# Editing an antibody Fv against a STAS/SEC14 domain-containing protein

The target is a STAS/SEC14 domain-containing protein from Gammaproteobacteria: MPTVQIKAQLSFDELQNVVKQFNSSDLERFALFVYQIHAQRKAPSLPRRESELVMKINQKLPSEIQVAYDNLIAKRQTETLNSKECQELLDFTEKVEQFEAKRIEAMTELGGLRQISLTQLMNDLGIKSPAYV

The starting Fv, numbered sequentially along each chain, is: VH: DVQLQESGPSLVKPSQTLSLTCSVTGDAKKIPRFSWIRKFPGNRLEYMGYVRRTGGAVYNPSLKSRISITRDTSKNQYYLDLNSVTTEDTATYYCANLRRNYWGQGTLVTVSA VL: DIVLTQSPATLSVTPGNSVSLSCRASQSVNAFLHWYQQKSHESPRLLIKAADSRYSGIPSRFSGSGSGTDFTLSINSVETEDFGMYFCQQLGTRLTTFGGGTKLEIK

Co-folded model of the target and the binder:
């Protein structure tokens, strides 16, 4: 099928309406693209790989997981956990540790690119180890 | 899969420092902490402490004055140093990640003159 | 520190019979108590998580119960492969501790 290029101008509001029509997959791809452009404009001197690693390092747990985890930690401290809640806390702890292991992997690679130790990198980024169960 | 293997001397003299290495193979980057545990000849287990991949350590208070657990993440190695050993430190030493249920095979260290 | 007291120290049993092993904590650990088996020349094997949850691949003849300070490991119809040491472990505090162990041996 032949394609024809048409130049059109869209207002910001019109562009927002088009983006609202994206399916979930395309919306996710578009959001990542916007974040990449934004990051490049804020830190044009950073190499692309280093910028990707900094973004990975700054990712946070989903708020729903964090809230559930914090609630179980509070119940542990007051000794009101039952067996099911203890298992849930162990499972959440596994998820938190897995998340942090991926973060450590990204920090290790970034330290290698910057030729500094992991400890020095964590100090440079203001990162502290979380408390574990 | 992650595999843990202990290495170091099998014989140490009293008053010396016992130094062991835990070598980690496989996807070690996902393991956030490593523990040392020992089993005495009477089959009693003692949790010695752990070190985080990021460097922080926690020790059993009974060992706090003599123990150091450290790491080299570039080599995927974790270290146990136990100072001023006596014959009562004779044990099989294990490195482990208890939360993911990974254990080394253990290494017997005998403290004897 | 939380002290775990296991009893009995030694338990002699004829294969096919059932046994119960006790672990008592000096203070409450909620349900943060694991059970391990250790055979000669092997690393500890995780049996039960969080007082009552069997670990993957563990036979159904193993079961755990209890909470707070009193915990029980039950082995229904002991098999010859079950002989060895059994340990409880608490994770209710920042520093984990192990019990003194129960030796399960053939009668």
């Amino acid at each position: 099928m032949p394609t024809v290029q048409i130049k059109a101008q869209l207002s910001f509001d019109e562009l927002q309406n088009v983006v609202k029509q994206f399916n979930s997959s395309d919306l996710e791809r578009f959001a990542l693209f916007v974040y990449q452009i934004h990051a490049q404009r804020k830190a044009p001197s950073l190499p692309r790989r280093e910028s990707e690693l900094v973004m990975k390092i700054n990712q946070k747990l989903p708020s729903e997981i964090q809230v559930a985890y914090d609630n179980l930690i509070a119940k542990r401290q007051t000794e009101t956990l039952n067996s099911k809640e203890c298992q849930e806390l162990l499972d959440f702890t596994e998820k938190v540790e897995q998340f942090e292991a991926k973060r450590i992997e990204a920090m290790t690679e970034l330290g290698g690119l910057r030729q500094i130790s992991l400890t020095q990198l964590m100090n440079d980024l203001g990162i502290k180890s979380p408390a574990y169960v | 899969d992650v595999q843990l293997q202990e290495s170091g001397p099998s014989l140490v003299k009293p008053s010396q420092t016992l130094s062991l290495t835990c070598s980690v193979t496989g996807d070690a980057k996902k393991i956030p902490r490593f523990s040392w545990i020992r089993k005495f000849p009477g089959n009693r287990l003692e949790y010695m402490g752990y070190v985080r991949r990021t460097g922080g350590a926690v020790y059993n208070p009974s060992l706090k004055s003599r123990i150091s657990i450290t790491r080299d993440t570039s080599k995927n190695q974790y270290y146990l140093d136990l100072n001023s050993v006596t014959t009562e430190d004779t044990a099989t030493y294990y490195c482990a990640n208890l939360r993911r249920n990974y254990w080394g095979q253990g290494t017997l260290v005998t403290v004897s003159a | 520190d939380i002290v775990l007291t296991q009893s009995p120290a030694t338990l002699s049993v004829t294969p096919g019979n059932s046994v119960s092993l006790s672990c008592r904590a000096s203070q409450s650990v909620n349900a943060f108590l694991h059970w391990y088996q250790q055979k000669s020349h092997e690393s500890p094997r995780l049996l039960i998580k969080a007082a009552d949850s069997r670990y993957s691949g563990i036979p159904s003849r193993f079961s755990g119960s209890g909470s707070g300070t009193d915990f029980t490991l039950s082995i229904n119809s002991v098999e010859t492969e079950d002989f060895g040491m059994y340990f409880c472990q608490q994770l209710g505090t920042r520093l984990t501790t192990f019990g003194g162990g129960t030796k399960l041996e053939i009668k």

All structures and binding outcomes here are computational predictions, and none comes from an assay.

## Light-chain Asn30 to Lys and Ala50 to Ser

Light-chain Asn30, in CDR-L1, lies against the target's Glu79 and Leu81 and hydrogen bonds to the Leu81 backbone. Light-chain Ala50, in CDR-L2, touches target Gln87 and bonds through its backbone to target Ser83. Next to the starting design, which is the first baseline, the variant with Lys30 and Ser50 is predicted to bind worse.

No reliable complex emerges. A long lysine may suit the target loop less well than a short amide, but the two edits cannot be separated. The baseline stands.

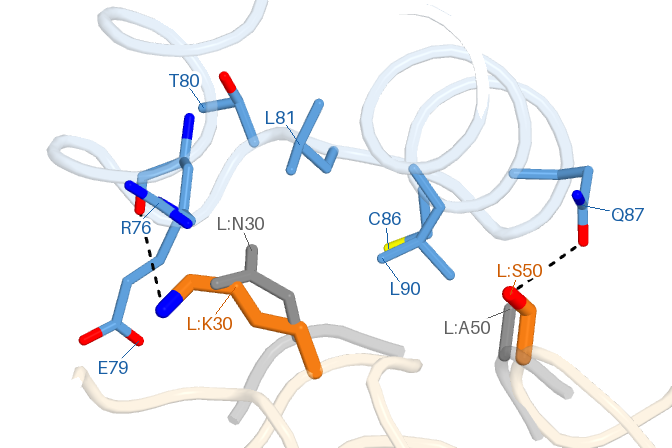
Light-chain Asn30 to Lys and Ala50 to Ser near target Glu79, Leu81 and Gln87, with old side chains gray, new ones orange and target residues blue. In every panel, a dashed line is a polar contact in that particular model; the description keeps to bonds found in a majority of the models.

## Heavy-chain Arg100 to Ile

Heavy-chain Arg100, in CDR-H3, forms a salt bridge with target Glu94. The edit to Ile removes that charge, yet it leaves predicted binding about where it was.

Isoleucine only grazes target Gln98, and light-chain Asn30 also loses its hold on the target loop. The contacts do not explain why so little changes, although exposed salt bridges often contribute little because water competes for both partners. The baseline keeps Arg100.

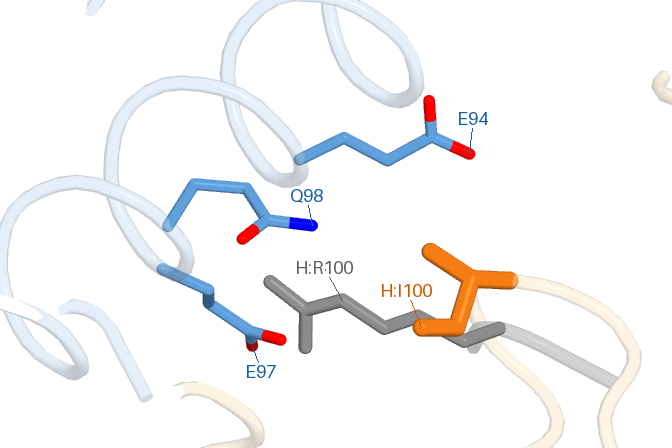
Heavy-chain Arg100 to Ile beside target Glu94, Glu97 and Gln98.

## Light-chain Asn30 to Arg

This edit puts arginine in place of the light-chain asparagine that bonds to the target's Leu81 backbone. Where it is made, predicted affinity slips.

The binding mode becomes uncertain. Target Glu79 might seem a natural partner for a positive charge, but target Arg76 is also nearby, and a long, charged side chain may be hard to accommodate. The edit is dropped.

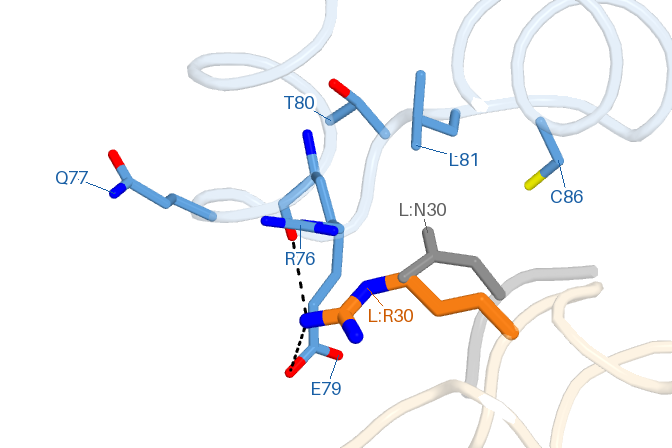
Light-chain Asn30 to Arg among target Arg76, Glu79 and Leu81.

## Heavy-chain Arg100 to Leu and light-chain Asn30 to Lys

Heavy-chain Arg100 pairs with target Glu94, while light-chain Asn30 meets target Glu79 and Leu81. Once Leu and Lys take their respective places, affinity is expected to be lower.

The complex cannot be modelled with confidence. Since heavy-chain position 100 tolerates isoleucine and light-chain position 30 fares poorly with arginine, the lysine is the likelier cause. Neither edit is kept.

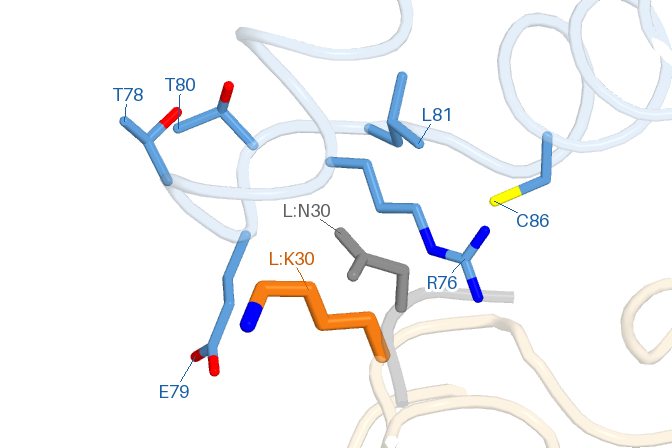
Light-chain Asn30 to Lys near target Glu79 and Leu81, with the variant laid onto the baseline's pose.

## Light-chain Phe32 to Val

Light-chain Phe32, in CDR-L1, nestles among the target's Arg76, Leu81, Cys86, Leu89 and Leu90. Compared with the baseline, the Val32 variant is predicted to bind less well.

It finds no dependable placement on the target. Valine is hydrophobic but probably too short to fill a largely nonpolar pocket as the ring does. Phe32 stays.

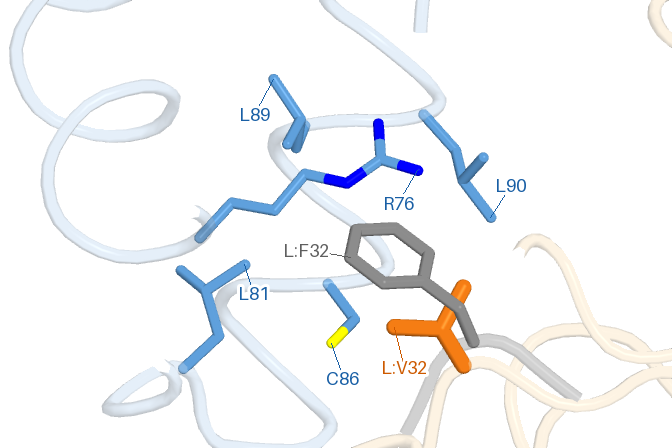
Light-chain Phe32 to Val among target Arg76, Leu81, Cys86, Leu89 and Leu90, with the variant laid onto the baseline's pose.

## Heavy-chain Arg99 to Phe and light-chain Phe32 to Val

Heavy-chain Arg99, in CDR-H3, forms a salt bridge with target Glu97 and a hydrogen bond to the target's Val133 backbone. Changing it to Phe, while Val replaces the pocket-filling light-chain Phe32, impairs predicted binding.

Again the pose is unresolved. Phenylalanine can make neither of arginine's polar interactions, but Val32 is harmful by itself, so the cost of losing Arg99 remains unknown. The baseline is unchanged.

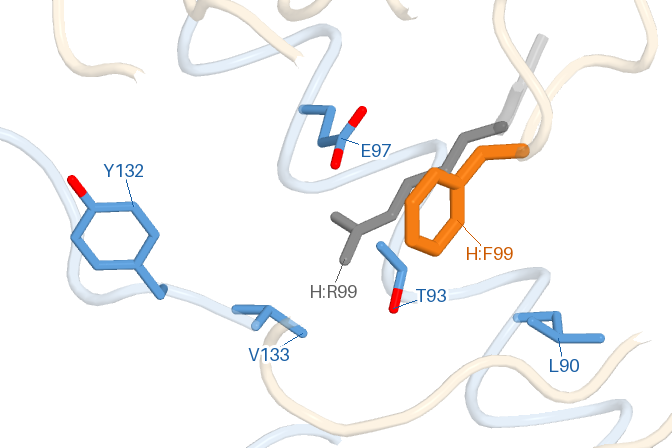
Heavy-chain Arg99 to Phe near target Glu97, Tyr132 and Val133.

## Light-chain Gly92 to Asn

Light-chain Gly92, in CDR-L3, only brushes target Arg76. With Asn in its place, computed affinity climbs.

The asparagine is just as lightly engaged with that arginine. Elsewhere, light-chain Ser28 gains contact with target Glu79, and light-chain Leu91 loses its backbone hydrogen bond to target Arg76. These changes do not clearly explain the gain, though replacing a flexible glycine may steady the loop. This variant becomes the baseline.

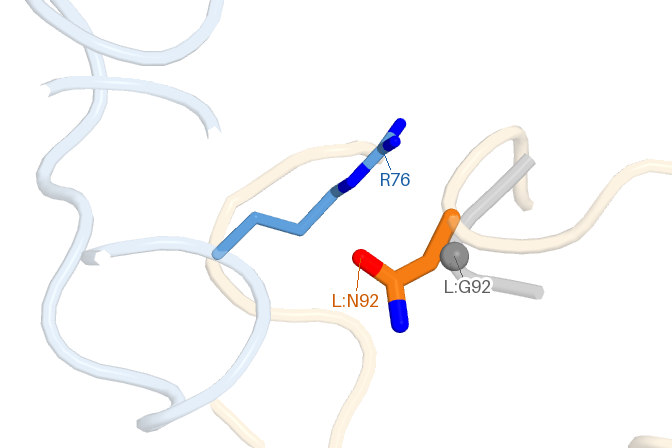
Light-chain Gly92 to Asn beside target Arg76.

## Light-chain Phe32 to Ile

Here isoleucine replaces the light-chain ring that sits among target Leu81, Cys86, Leu89 and Leu90. Once Ile32 is in the sequence, affinity is predicted to be much lower.

No trustworthy pose remains. Isoleucine and valine both branch close to the backbone and lack a broad, flat face, so the pocket appears to need reach and shape as well as hydrophobicity. The edit is discarded.

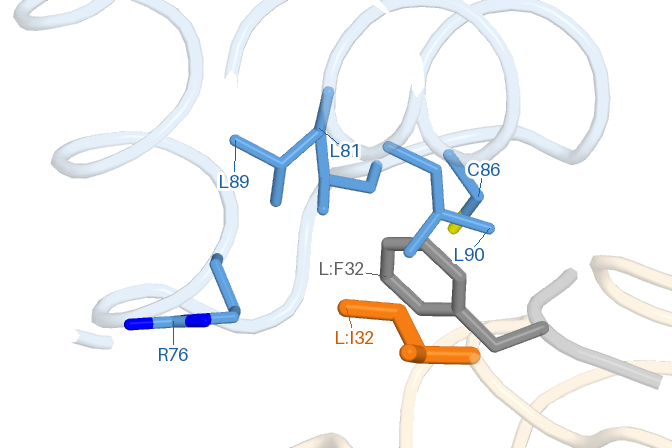
Light-chain Phe32 to Ile among target Arg76, Leu81, Cys86, Leu89 and Leu90.

## Heavy-chain Tyr50 to Leu and Arg52 to Gly

In the baseline's CDR-H2, heavy-chain Tyr50 skims target Val133, and heavy-chain Arg52 skims target Glu97 and Val133. Next to that design, the variant with Leu50 and Gly52 is predicted to bind worse.

The leucine reaches target Tyr132, while the glycine makes no lasting contact. Heavy-chain Arg53 and Thr54 gain contacts, but heavy-chain Lys30 loses a backbone bond to target Gln98. Glycine may loosen the loop and removes a positive charge near an acidic surface, though either edit could be responsible. Both are set aside.

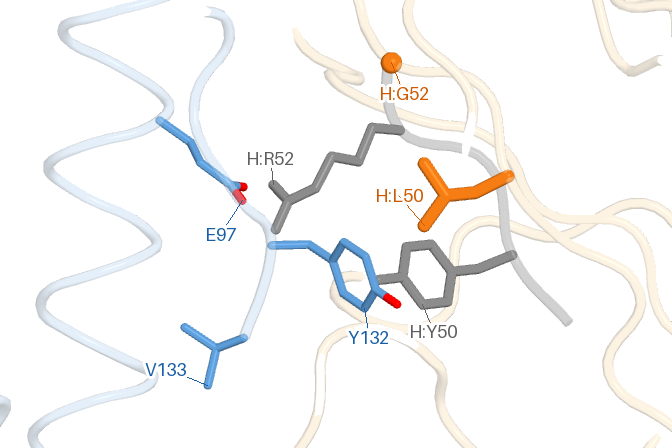
Heavy-chain Tyr50 to Leu and Arg52 to Gly near target Glu97, Tyr132 and Val133.

## Heavy-chain Thr54 to Leu and Arg100 to Asn

Heavy-chain Thr54, in CDR-H2, rests on target Ala101, and heavy-chain Arg100 pairs with target Glu94. Changing them to Leu and Asn, respectively, weakens predicted binding.

The Fv shifts. Leu54 meets target Ile104, Met122 and Pro130 and bonds through its backbone to target Ser129, while Asn100 scarcely reaches target Glu94. Light-chain hydrogen bonds to target Thr80 and Gln87 disappear. The new hydrophobic contact may not repay these losses, and the baseline stands.

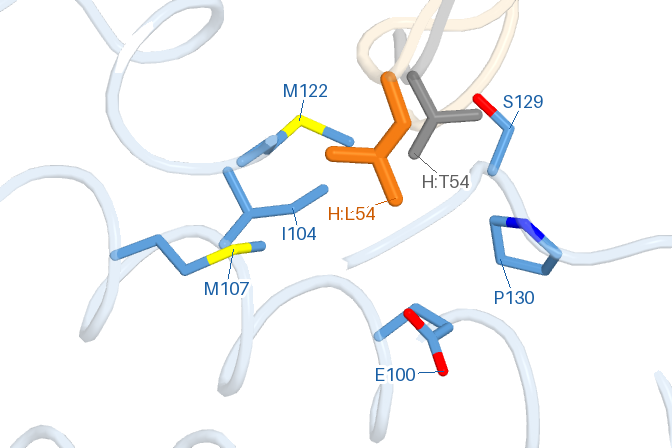
Heavy-chain Thr54 to Leu near target Ile104, Met122, Ser129 and Pro130, with the baseline binder laid onto the new pose.

## Heavy-chain Tyr50 to Pro and light-chain Leu91 to Phe

Heavy-chain Tyr50 has only a glancing contact with target Val133, and light-chain Leu91, in CDR-L3, has no consistent partner. Where Pro50 and Phe91 are introduced together, predicted affinity rises.

Phe91 reaches target Leu90, while Pro50 makes no steady contact. The Fv repositions: heavy-chain Pro32 moves from target Glu97 to Glu100, and heavy-chain Arg52 now forms a salt bridge with target Glu100 and touches target Pro130. The ring may extend the nonpolar patch around light-chain Phe32, and proline may make room for the shift, but neither edit can be credited alone. Both enter the baseline.

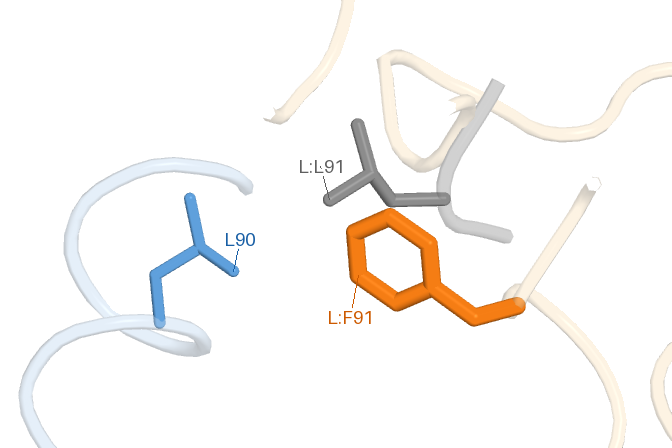
Light-chain Leu91 to Phe beside target Leu90.

## Heavy-chain Arg52 to Ser and Arg100 to Met

Heavy-chain Arg52 now pairs with target Glu100 and touches target Pro130, and heavy-chain Arg100 pairs with target Glu94. Once they become Ser and Met, respectively, affinity is expected to be far lower.

No convincing complex is found. Both salt bridges to the acidic helix are forfeited together, a plausible cause. The earlier tolerance of Ile100 points toward Arg52 as the greater loss, though that result comes from a different baseline. Both arginines stay.

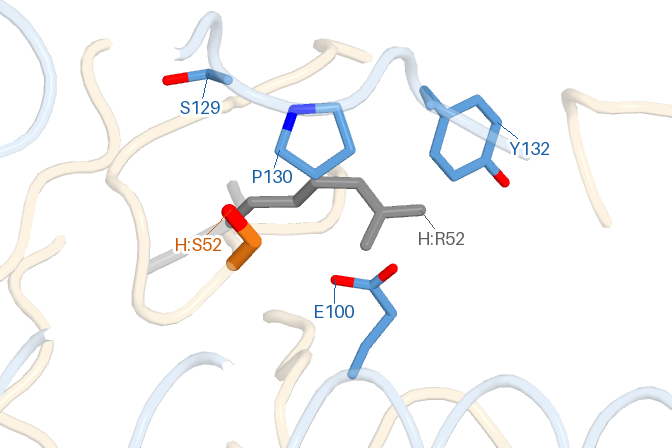
Heavy-chain Arg52 to Ser near target Glu100, Pro130 and Tyr132.

## Heavy-chain Arg99 to Gln and Arg100 to Leu

Heavy-chain Arg99 lies along target Thr93 and forms salt bridges with target Glu94 and Glu97, and heavy-chain Arg100 shares Glu94. Against the baseline, the variant with Gln99 and Leu100 is predicted to bind far worse.

Glutamine hardly reaches the glutamates, and leucine finds no stable partner. Contacts with target Glu100, Ser129 and Leu81 also fall away, despite a new backbone bond from light-chain Phe91 to target Arg76. CDR-H3 probably needs some positive charge facing this helix. The edits are not kept.

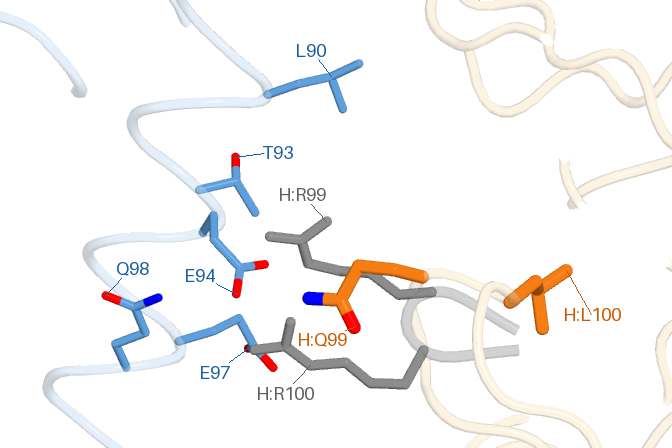
Heavy-chain Arg99 to Gln and Arg100 to Leu opposite target Thr93, Glu94 and Glu97.

## Heavy-chain Thr54 to Ser and light-chain Asn30 to Ser

Heavy-chain Thr54 now touches target Ile104 and Met122 and hydrogen bonds to target Ser129. Light-chain Asn30 touches target Leu81 and Cys86 and bonds to the Leu81 backbone. Serine at both positions greatly improves predicted binding.

Each serine preserves its hydrogen bond with less bulk, giving up the contact with target Ile104 or Cys86. Heavy-chain Pro32 gains target Glu97 and Ala101, and heavy-chain Arg33 reaches target Tyr132. Smaller side chains may let the surfaces settle closer, though the share of each edit is unknown. The pair is carried into the baseline.

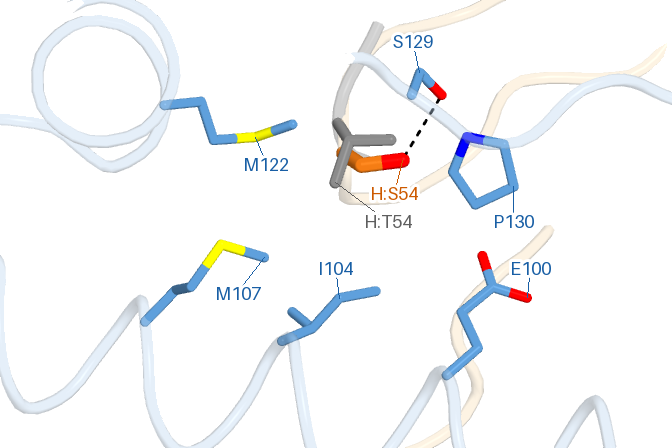
Heavy-chain Thr54 to Ser near target Ile104, Met122 and Ser129.

## Heavy-chain Gly56 to Glu

Heavy-chain Gly56, in CDR-H2, hydrogen bonds through its backbone to target Ser129 and Tyr132. Where Glu replaces it, computed affinity drops sharply.

Those bonds vanish, leaving only a faint contact with target Ser129. Heavy-chain Lys29 gains target Glu105, but heavy-chain Arg52 loses its contact with target Pro130 and its backbone bond to target Tyr132. Glycine probably permits a close approach or backbone turn that glutamate cannot, and it is retained.

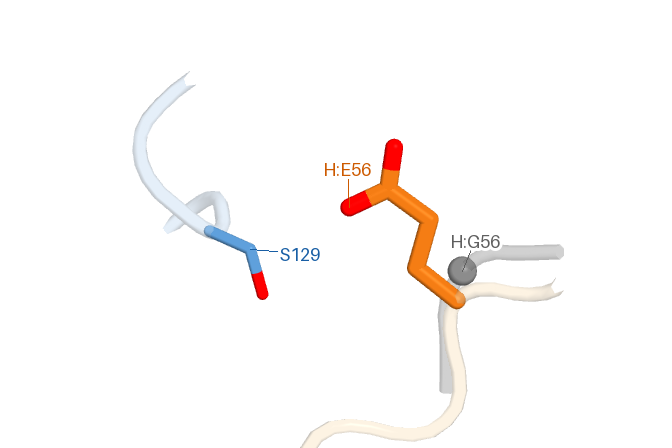
Heavy-chain Gly56 to Glu beside target Ser129.

## Heavy-chain Val51 to Thr and Val58 to Ile

In CDR-H2, heavy-chain Val51 brushes target Tyr132 and heavy-chain Val58 rests against it. With Thr51 and Ile58 in the sequence, affinity is predicted to be much lower.

The pose becomes unreliable, so no contacts explain the loss. Added polarity at position 51 could disturb the loop, or added bulk at 58 could crowd the target's tyrosine. The baseline keeps both valines.

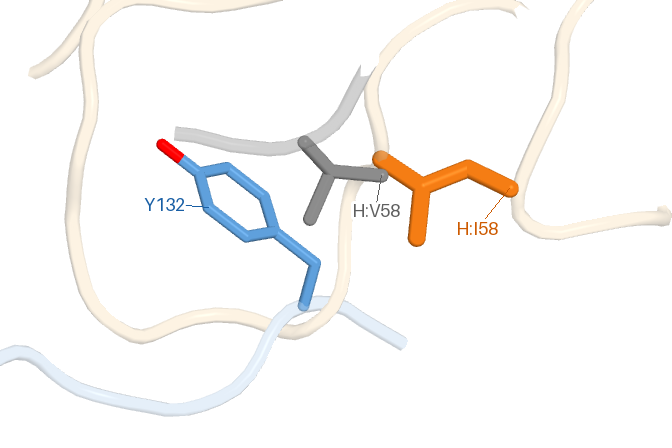
Heavy-chain Val58 to Ile beside target Tyr132, with the variant laid onto the baseline's pose.

## Heavy-chain Pro50 to Leu

In the current baseline, heavy-chain Pro50 sits against target Tyr132. Next to it, the Leu50 variant is predicted to bind much worse.

Leucine makes no lasting contact, and the Fv moves. Heavy-chain Arg33 trades target Tyr132 for a salt bridge with target Glu97, while heavy-chain Arg52 loses its bridge to target Glu100. New light-chain contacts with target Ser83 and Gln87 do not appear to compensate. Compact, rigid proline probably supports the baseline's arrangement, and it stays.

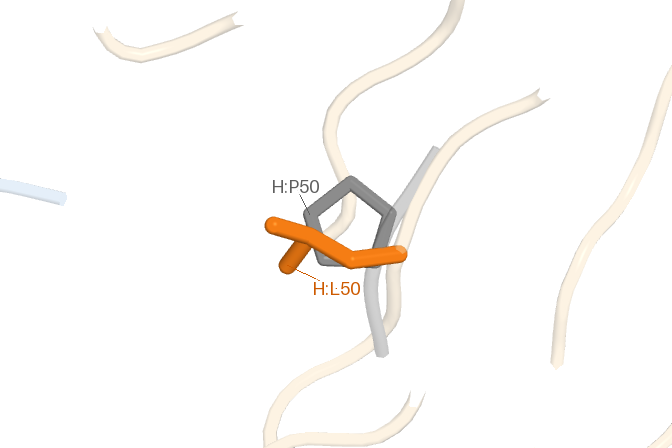
Heavy-chain Pro50 to Leu, with the baseline binder laid onto the new pose and no target residue close enough to draw.

## The resulting design

The best design carries heavy-chain Tyr50 to Pro and Thr54 to Ser, with light-chain Asn30 to Ser, Leu91 to Phe and Gly92 to Asn. It is predicted to bind far better than the start, with a confidently modelled interface.

Its sequence is: VH: DVQLQESGPSLVKPSQTLSLTCSVTGDAKKIPRFSWIRKFPGNRLEYMGPVRRSGGAVYNPSLKSRISITRDTSKNQYYLDLNSVTTEDTATYYCANLRRNYWGQGTLVTVSA VL: DIVLTQSPATLSVTPGNSVSLSCRASQSVSAFLHWYQQKSHESPRLLIKAADSRYSGIPSRFSGSGSGTDFTLSINSVETEDFGMYFCQQFNTRLTTFGGGTKLEIK

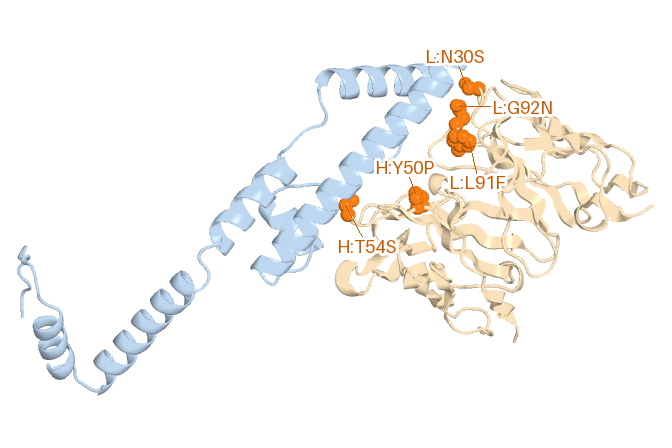
The final complex, with the target pale blue, the binder pale orange and side chains that differ from the start as orange spheres.

## What the target wants from a binder

At the target's pocket around Leu81, Cys86, Leu89 and Leu90, the predictions favor the aromatic ring of light-chain Phe32 over Val or Ile. Light-chain Phe91 adds contact with target Leu90, and light-chain Asn92, which ends up against target Arg76, is preferred to glycine. Light-chain position 30 appears to suit a small polar residue that bonds to the target's Leu81 backbone, while every variant with Lys or Arg there fares worse.

Along the target's Glu94, Glu97 and Glu100, the predictions favor positive charge from heavy-chain Arg52, Arg99 and Arg100. Arg100 alone is replaceable in the starting design, but removing it together with either of the others is costly.

At the target's C-terminal stretch from Ser129 to Val133, they favor a compact CDR-H2: heavy-chain Pro50 and Val58 against target Tyr132, Ser54 bonding to target Ser129, and Gly56 bonding through its backbone. Leu at heavy-chain position 50 and Glu at 56 are best avoided, as is the conservative-looking combination of Thr51 and Ile58.